Engineer: The site's only histidine sits on a helix near the tail of our target, a DUF1127 domain-containing protein from Rhodobacterales. The binder is an antibody Fv, numbered sequentially along each chain.

The target is: MACATNIHSPQARAADRLAAWWDTLQEAINRRLMMRRTVRELNQLSDRELSDLGIARYEIRRIAWHAAYGK

The starting design is: VH: QVQLQQSGPGLVKPSQTLSLTCGISGDSVSNTGAMWNWLRQSPSRGLEWLGRTNYRSSWRNDYAVSMKSRITINPDTSRNQFSLQLNSVTPEDTAVYYCARGGGGSPRPGRSKLDVWGRGTLVTVSS VL: QSVLTQPPSASGTPGQRVTISCSGSSSDLVYLGVNWYQQVPGKPPKLLIYYYDRRPSGVSDRFSGSKSGTSASLAISGLQSEDEADYYCEALSIRRKRWVFGGGTKLTVL

The two are predicted to dock like this:
């Protein structure tokens, strides 16, 4: 049994580039959604609950941004 | 350099109170940048956070929900230490108990990090 | 049960690179800052990595941390026999409203 890959076709290279482009776009969308969800969920916590976690309410956007976009 | 020295009995009978003390050198229990934690570790439950005490304008204690009815953590500024009392112990409370410093003075990322640990105290609950 | 999932064991030979994963599988769990601790048998845990990828002073640069989506990883390069230990992750659980530990990974150096 033999496996063959056909990587010489211009259509295969174009398809690979489109797939990479969609992956990049999807990653950007996922990071933005992650940030928005994190901000929403942390803002739903009471001041007491945030204090128990060591988080100030004014930090929530910064923490969420770093979680989504940092390194 | 900050160090934590644990003391307390290693054997406790069921239904009694487990009592441990953690002495602090190189830092103050009233350091507003720090939180003073108790944890325990057993084969069945792994590493488990029990509670903490910290000073911000006033003393504040926070306990794990599962322990809340039985646990007390008290700071002692005159001796620069903090203690753990766990009431009504059962054999399921057998574990190595650790004290640890958290917070590190920064309100930023890693706020919960536990950067200094005591050596641990094996507490066995048995008749 | 632990809300953070780590493989229960990992292994490698000296000189290899090994990774240990830490993930929250529940949609209710939010990853905000991940810390890693090393526990050599008979000793207390020692902080290796905090806030995903930062090393305290005194920790070898063979240890590195990273995150990807809802997962975090600890990587150990140039594996040595003294790296044989248990490794724990710690992260925020919004549902439990607490910083929680993973179940731990026992690393064996073959």
């Amino acid at each position: 049994m033999a496996c063959a890959t056909n990587i010489h076709s211009p259509q295969a290279r174009a398809a690979d580039r489109l797939a990479a482009w969609w992956d990049t776009l999807q990653e950007a969308i996922n990071r933005r959604l992650m940030m928005r969800r994190t901000v929403r969920e942390l803002n739903q916590l009471s001041d007491r609950e945030l204090s128990d976690l060591g988080i100030a309410r004014y930090e929530i956007r910064r923490i969420a941004w770093h979680a989504a976009y940092g390194k | 350099q900050v160090q934590l020295q644990q003391s307390g009995p290693g054997l406790v009978k069921p239904s009694q109170t487990l009592s441990l003390t953690c002495g602090i050198s190189g830092d103050s229990v009233s350091n507003t940048g720090a939180m003073w934690n108790w944890l325990r570790q057993s084969p069945s439950r792994g590493l488990e956070w029990l509670g903490r005490t910290n000073y911000r304008s006033s003393w504040r204690n926070d306990y794990a929900v599962s322990m809340k009815s039985r646990i007390t953590i008290n700071p002692d500024t005159s001796r620069n230490q903090f203690s753990l009392q766990l009431n009504s112990v059962t054999p399921e409370d057998t574990a190595v108990y650790y004290c640890a410093r958290g917070g590190g003075g920064s309100p930023r990322p890693g706020r919960s990090k536990l950067d200094v640990w005591g050596r641990g105290t094996l507490v066995t609950v048995s008749s | 049960q632990s809300v953070l999932t780590q493989p229960p064991s990992a292994s490698g030979t000296p000189g290899q690179r090994v990774t240990i994963s830490c993930s929250g599988s529940s949609s209710d769990l939010v990853y905000l800052g991940v810390n890693w601790y090393q526990q050599v048998p008979g000793k207390p845990p020692k902080l290796l990595i905090y806030y995903y990828d930062r090393r305290p002073s005194g920790v070898s640069d063979r240890f590195s941390g990273s995150k990807s989506g809802t997962s975090a990883s600890l990587a150990i390069s140039g594996l040595q026999s003294e790296d044989e230990a248990d490794y724990y992750c710690e992260a925020l659980s919004i549902r439990r409203k607490r910083w929680v530990f993973g179940g731990g990974t026992k690393l064996t150096v073959l």

Analyst: Every structure and outcome here comes from computational prediction, so real binding may differ.

Engineer: Take light-chain Y52->W + D53->N, in CDR-L2. In the starting design, our first parent, Y52 grazes target A67 and D53 grazes target K71. What happens?

Analyst: The modelled interaction is about the same, so the parent stays. W52 rests against the histidine, target H66, while N53 has no lasting partner. Trading such marginal contacts seems to matter little.

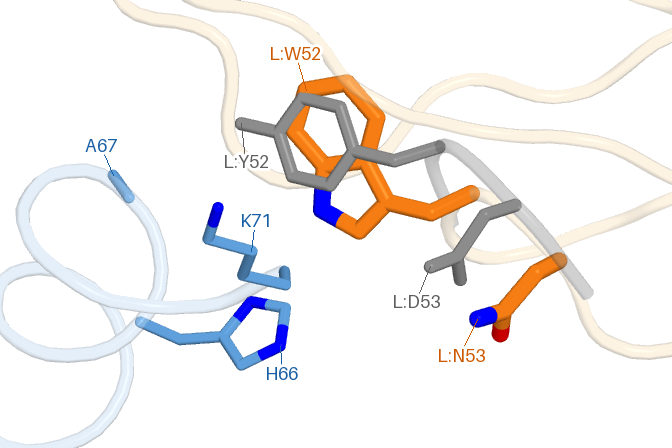
Light-chain Y52->W + D53->N with target H66, A67 and K71, showing old side chains in gray, new ones in orange and target residues in blue. These views use one predicted model apiece and draw its polar contacts as dashes; the discussion ignores those that don't recur across predictions.

Engineer: What about heavy-chain P107->Y + light-chain L29->I? P107, in CDR-H3, brushes target G54 and E59, and L29, in CDR-L1, has no stable contact.

Analyst: The modelled interaction holds level, and neither swap is kept. Y107 lies against target I55 and A56, while I29 still has no partner. The contacts don't explain why the added packing brings no gain.

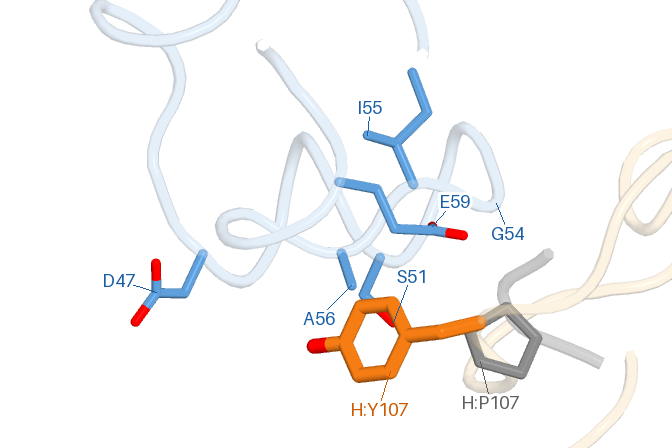
Heavy-chain P107->Y, with the old binder laid onto the new pose, near target G54, I55, A56 and E59.

Engineer: And light-chain Y51->T + L92->Y? Y51, in CDR-L2, leans on target H66, and L92, in CDR-L3, on target L53.

Analyst: Modelled strength hardly moves, so the parent stands. T51 loses the histidine, Y92 keeps target L53, and the pose shifts. Heavy-chain R111 gives up its bonds to target G54 and E59, but heavy-chain R56 bonds to the backbone of target S51 and light-chain I94 reaches target L45. Gains and losses may cancel.

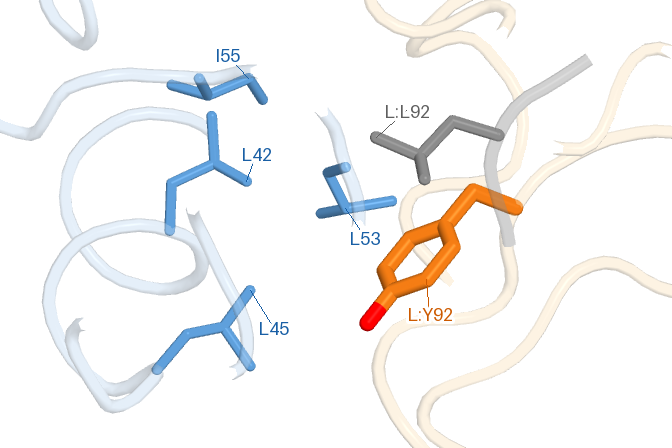
Light-chain L92->Y with target L42, L45, L53 and I55.

Engineer: Consider heavy-chain M35->A + light-chain K97->R. M35, in CDR-H1, has no steady partner. K97, in CDR-L3, lies along target L45 and E49, forming a salt bridge with the latter.

Analyst: The modelled interaction gets weaker, and the pair is dropped. No reliable pose emerges, so new contacts are unknown. Arginine keeps the charge, which suggests lysine's shape might matter, but losing the methionine could equally be responsible.

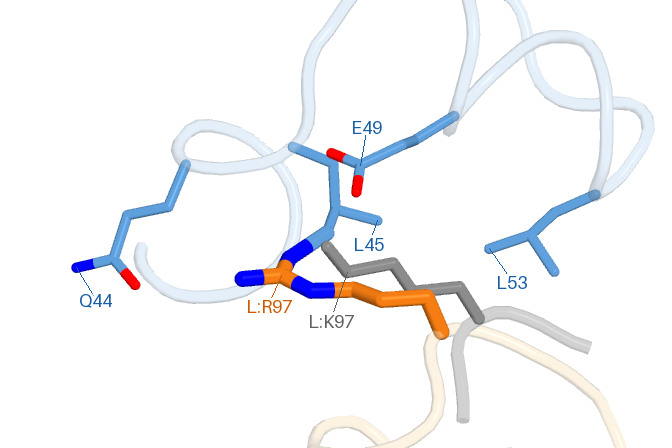
Light-chain K97->R with target Q44, L45, E49 and L53.

Engineer: How about heavy-chain R52->L + light-chain K97->L? R52, in CDR-H2, hydrogen-bonds to the backbone of target D52, and K97 pairs with target E49.

Analyst: This gives a weaker modelled interaction than the parent, which stays. The pose is uncertain. Leucine side chains can supply neither the hydrogen bond nor the salt bridge, so either loss could account for it.

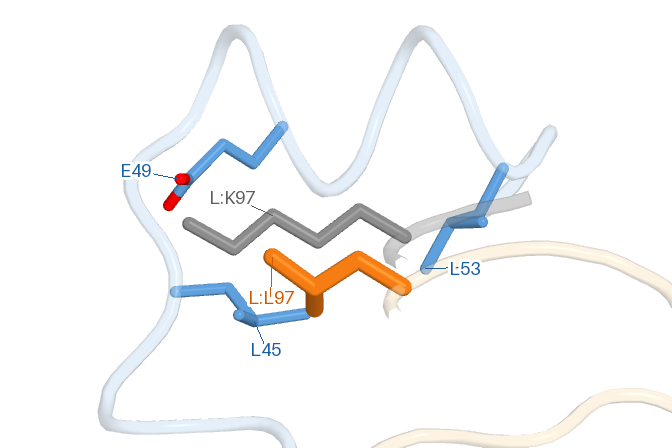
Light-chain K97->L with target L45, E49 and L53.

Engineer: What comes of light-chain Y31->I + L92->D? Y31, in CDR-L1, just reaches target A67, while L92 sits against target L53.

Analyst: The modelled interaction weakens, and both are discarded. There is no dependable pose to inspect. Burying a charged carboxylate against a leucine would plausibly be costly, though the other swap may contribute.

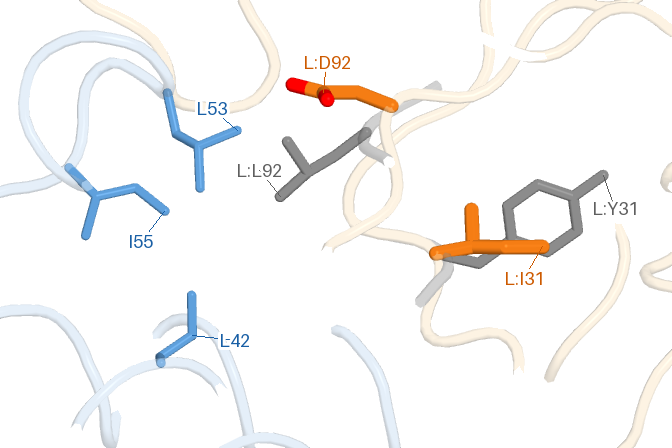
Light-chain L92->D + Y31->I with target L42, L53 and I55.

Engineer: Now light-chain L32->W + K97->H. L32, in CDR-L1, nestles among target T38, L42 and I63, and K97 meets target L45 and E49.

Analyst: The parent remains, because the modelled interaction gets weaker. The binder cannot be placed with confidence. Tryptophan may be too bulky for that space, and histidine, shorter than lysine and mostly neutral, is probably a poorer partner for glutamate.

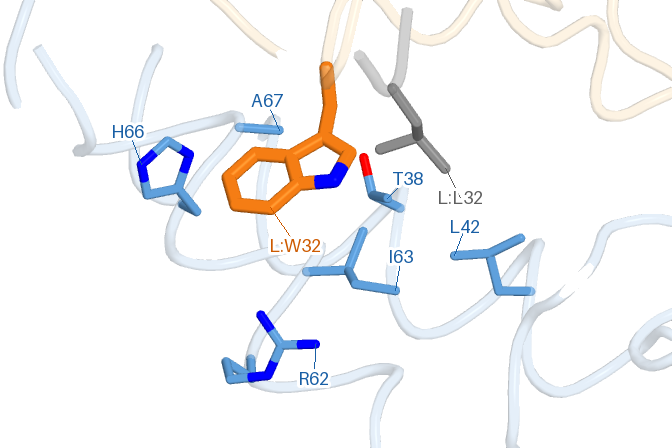
Light-chain L32->W, laid onto the earlier design's pose, with target T38, L42, R62, I63, H66 and A67.

Engineer: What does heavy-chain R108->H do alone? That CDR-H3 arginine forms a salt bridge with target E59 but also sits near the positive target R62.

Analyst: It leaves the modelled interaction essentially unchanged and isn't adopted. H108 makes no persistent contact. Removing an attraction and a repulsion together may come out even.

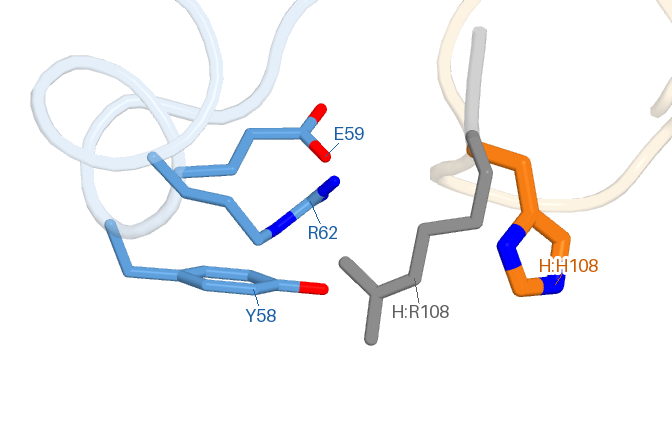
Heavy-chain R108->H with target Y58, E59 and R62.

Engineer: And light-chain Y31->F + K97->G? Y31 skims target A67, and K97 has its contacts with target L45 and E49.

Analyst: The modelled interaction comes out weaker, so neither carries forward. No trustworthy pose is available. Phenylalanine removes only a hydroxyl, whereas glycine removes the whole lysine side chain, making that the likelier cause, though it isn't isolated.

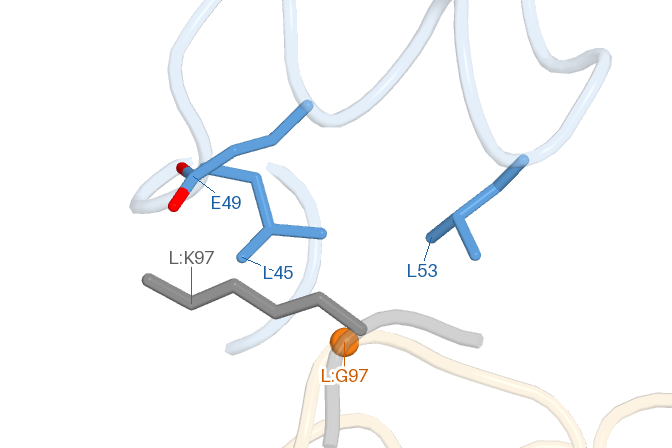
Light-chain K97->G with target L45, E49 and L53.

Engineer: What about heavy-chain R108->G + light-chain L29->G? R108 lies by target E59 and R62, and L29 has no regular contact.

Analyst: The modelled interaction gets much stronger, and this design becomes the parent. G108 has no steady partner, and G29 only brushes target R37. Heavy-chain S112 gains a hydrogen bond to the backbone of target L53, while light-chain V30 leaves target T38. These contacts hardly explain so large a gain. Histidine at heavy-chain 108 changed little, so removing the charge seems insufficient. Perhaps glycine lets one or both loops settle differently.

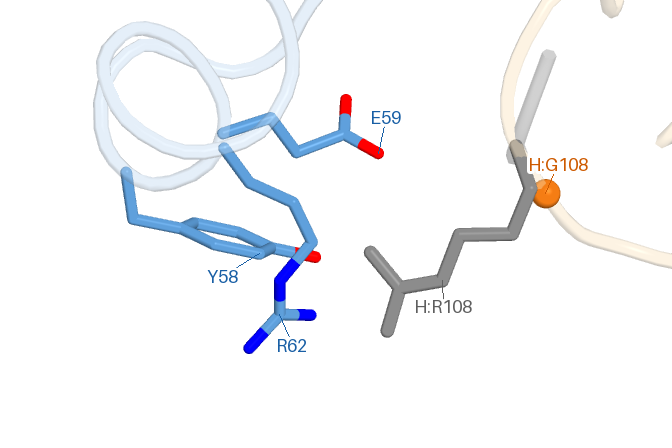
Heavy-chain R108->G with target Y58, E59 and R62.

Engineer: On that parent, how does light-chain G33->E fare? This CDR-L1 glycine has no consistent contact with the target.

Analyst: It strengthens the modelled interaction and joins the parent. E33 itself only grazes target I63. Elsewhere, heavy-chain P107 meets target A56, heavy-chain R111 meets target I55, and light-chain K67 bonds to the backbone of target H66. The heavy-chain S112 bond disappears, and light-chain L32 leaves target L42. The benefit looks indirect, perhaps from a small reseating of the loops.

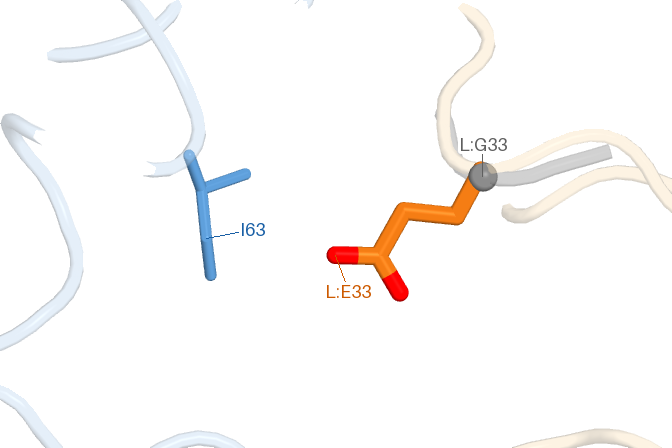
Light-chain G33->E with target I63.

Engineer: Take heavy-chain R111->H + light-chain S26->Q. R111, in CDR-H3, covers target G54 and I55, bonds to the backbone of that glycine and forms a salt bridge with target E59. S26, in CDR-L1, skims target R37.

Analyst: The modelled interaction gets weaker, so the parent is retained. H111 touches target G54, I55, E59 and I63 and hydrogen-bonds to the glutamate, but the salt bridge and backbone bond are gone. Q26 has no stable contact, and heavy-chain R56 and P107 lose links to target S51 and A56. Arginine's charge and reach probably matter here, though the two swaps can't be separated.

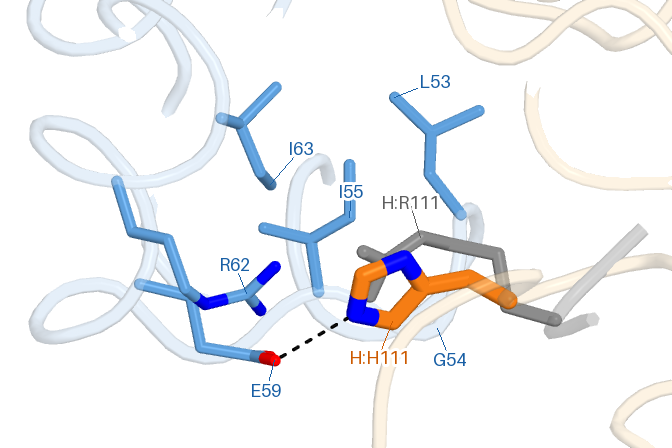
Heavy-chain R111->H with target L53, G54, I55, E59, R62 and I63.

Engineer: What follows from light-chain I94->S? This CDR-L3 isoleucine presses against target E41 and L42.

Analyst: A much weaker modelled interaction, and the swap is dropped. S94 touches and hydrogen-bonds to target E41 but loses target L42. Nearby, light-chain K97 gains a bond to target Q44 and stops packing against target E49. The new polar bonds apparently cannot replace nonpolar cover over the leucine.

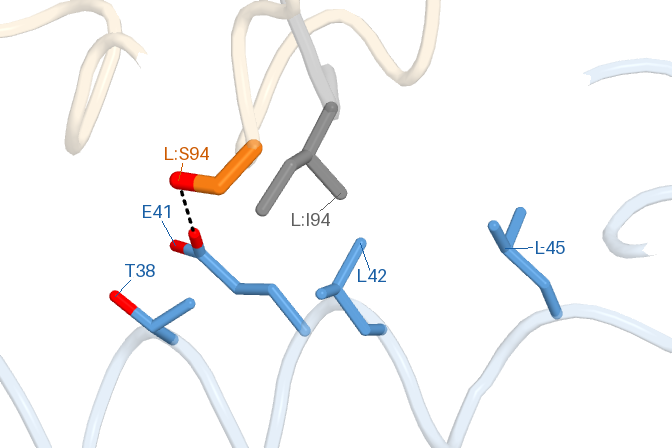
Light-chain I94->S with target T38, E41, L42 and L45.

Engineer: And light-chain V30->Q? In this parent, that CDR-L1 valine rests on target R37.

Analyst: There is little change in the modelled interaction, so valine stays. Q30 lies against target M34 instead, and light-chain Y51 gains a hydrogen bond to target R62. One contact along the helix seems about as useful as the other.

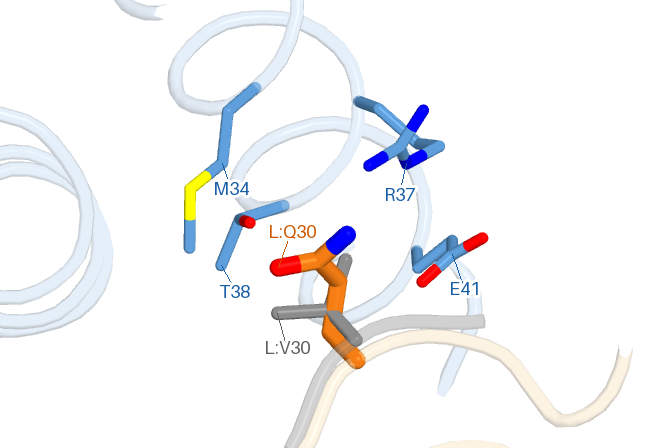
Light-chain V30->Q with target M34, R37, T38 and E41.

Engineer: How about heavy-chain G108->D + light-chain K97->T? G108 now lightly touches target G54 and E59, and K97 still spans target L45 and E49.

Analyst: The modelled interaction weakens, and neither is kept. D108 finds no lasting partner. T97 touches target E49 and L53, without the salt bridge or target L45. New bonds from heavy-chain S106 to target A56 and E59 evidently don't compensate. The lost lysine may be the cause, or an acid replacing a flexible glycine near target E59.

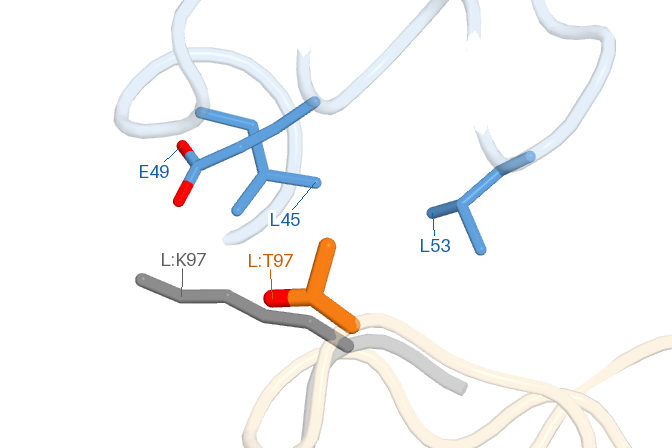
Light-chain K97->T with target L45, E49 and L53.

Engineer: What happens with light-chain L32->I + I94->P? L32 now sits against target T38, and I94 against target E41 and L42.

Analyst: The modelled interaction gets stronger, and both swaps enter the parent. I32 keeps target T38 and adds A67, while P94 retains both of isoleucine's partners. Light-chain V30 gains packing against target M34 and T38, and its backbone bonds to target E41. Unlike serine, proline preserves the nonpolar contact, and it may stiffen the loop, but either swap could drive the gain.

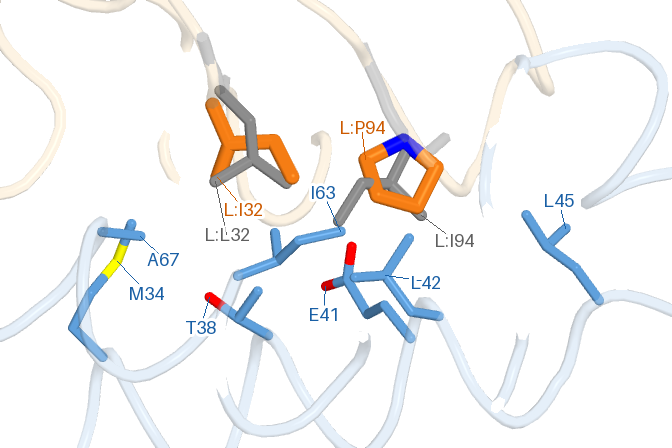
Light-chain L32->I + I94->P with target M34, T38, E41, L42 and A67.

Engineer: Which design is best overall?

Analyst: That one, with a far stronger modelled interaction than the start. It carries heavy-chain R108->G and light-chain L29->G + L32->I + G33->E + I94->P.

Its sequence is: VH: QVQLQQSGPGLVKPSQTLSLTCGISGDSVSNTGAMWNWLRQSPSRGLEWLGRTNYRSSWRNDYAVSMKSRITINPDTSRNQFSLQLNSVTPEDTAVYYCARGGGGSPGPGRSKLDVWGRGTLVTVSS VL: QSVLTQPPSASGTPGQRVTISCSGSSSDGVYIEVNWYQQVPGKPPKLLIYYYDRRPSGVSDRFSGSKSGTSASLAISGLQSEDEADYYCEALSPRRKRWVFGGGTKLTVL

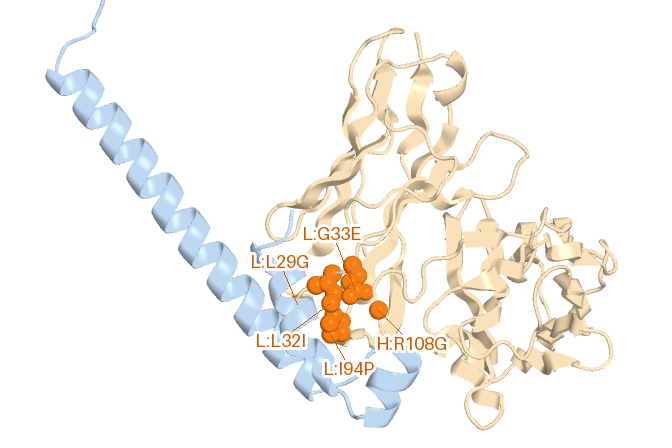
The whole final complex, with the target pale blue, the binder pale orange and side chains that differ from the start as orange spheres.

Engineer: So what does this target want from a binder?

Analyst: The predictions favor long, positive side chains facing its acids: heavy-chain R60 at target D52, heavy-chain R111 at target E59, light-chain R95 at target E41 and light-chain K97 at target E49. Heavy-chain R52, R56 and R111 and the light-chain framework residue K67 also bond to the target's backbone. For heavy-chain R56 and R60 and light-chain K67 and R95, the evidence is contacts alone.

They also favor compact nonpolar residues against the helices, with light-chain 30 and 32 around target T38, and isoleucine or proline at light-chain 94 over target L42. Leucine or tyrosine at light-chain 92 appears to suit target L53. The paired glycines at heavy-chain 108 and light-chain 29, and glutamate at light-chain 33, are favored despite little direct contact.

The clearest thing to avoid is a small polar residue at light-chain 94. Every design replacing light-chain K97 also has weaker predicted binding, though each carries a second swap. With that same caveat, the predictions disfavor an acid at light-chain 92, tryptophan at light-chain 32, and losing heavy-chain R52 or R111.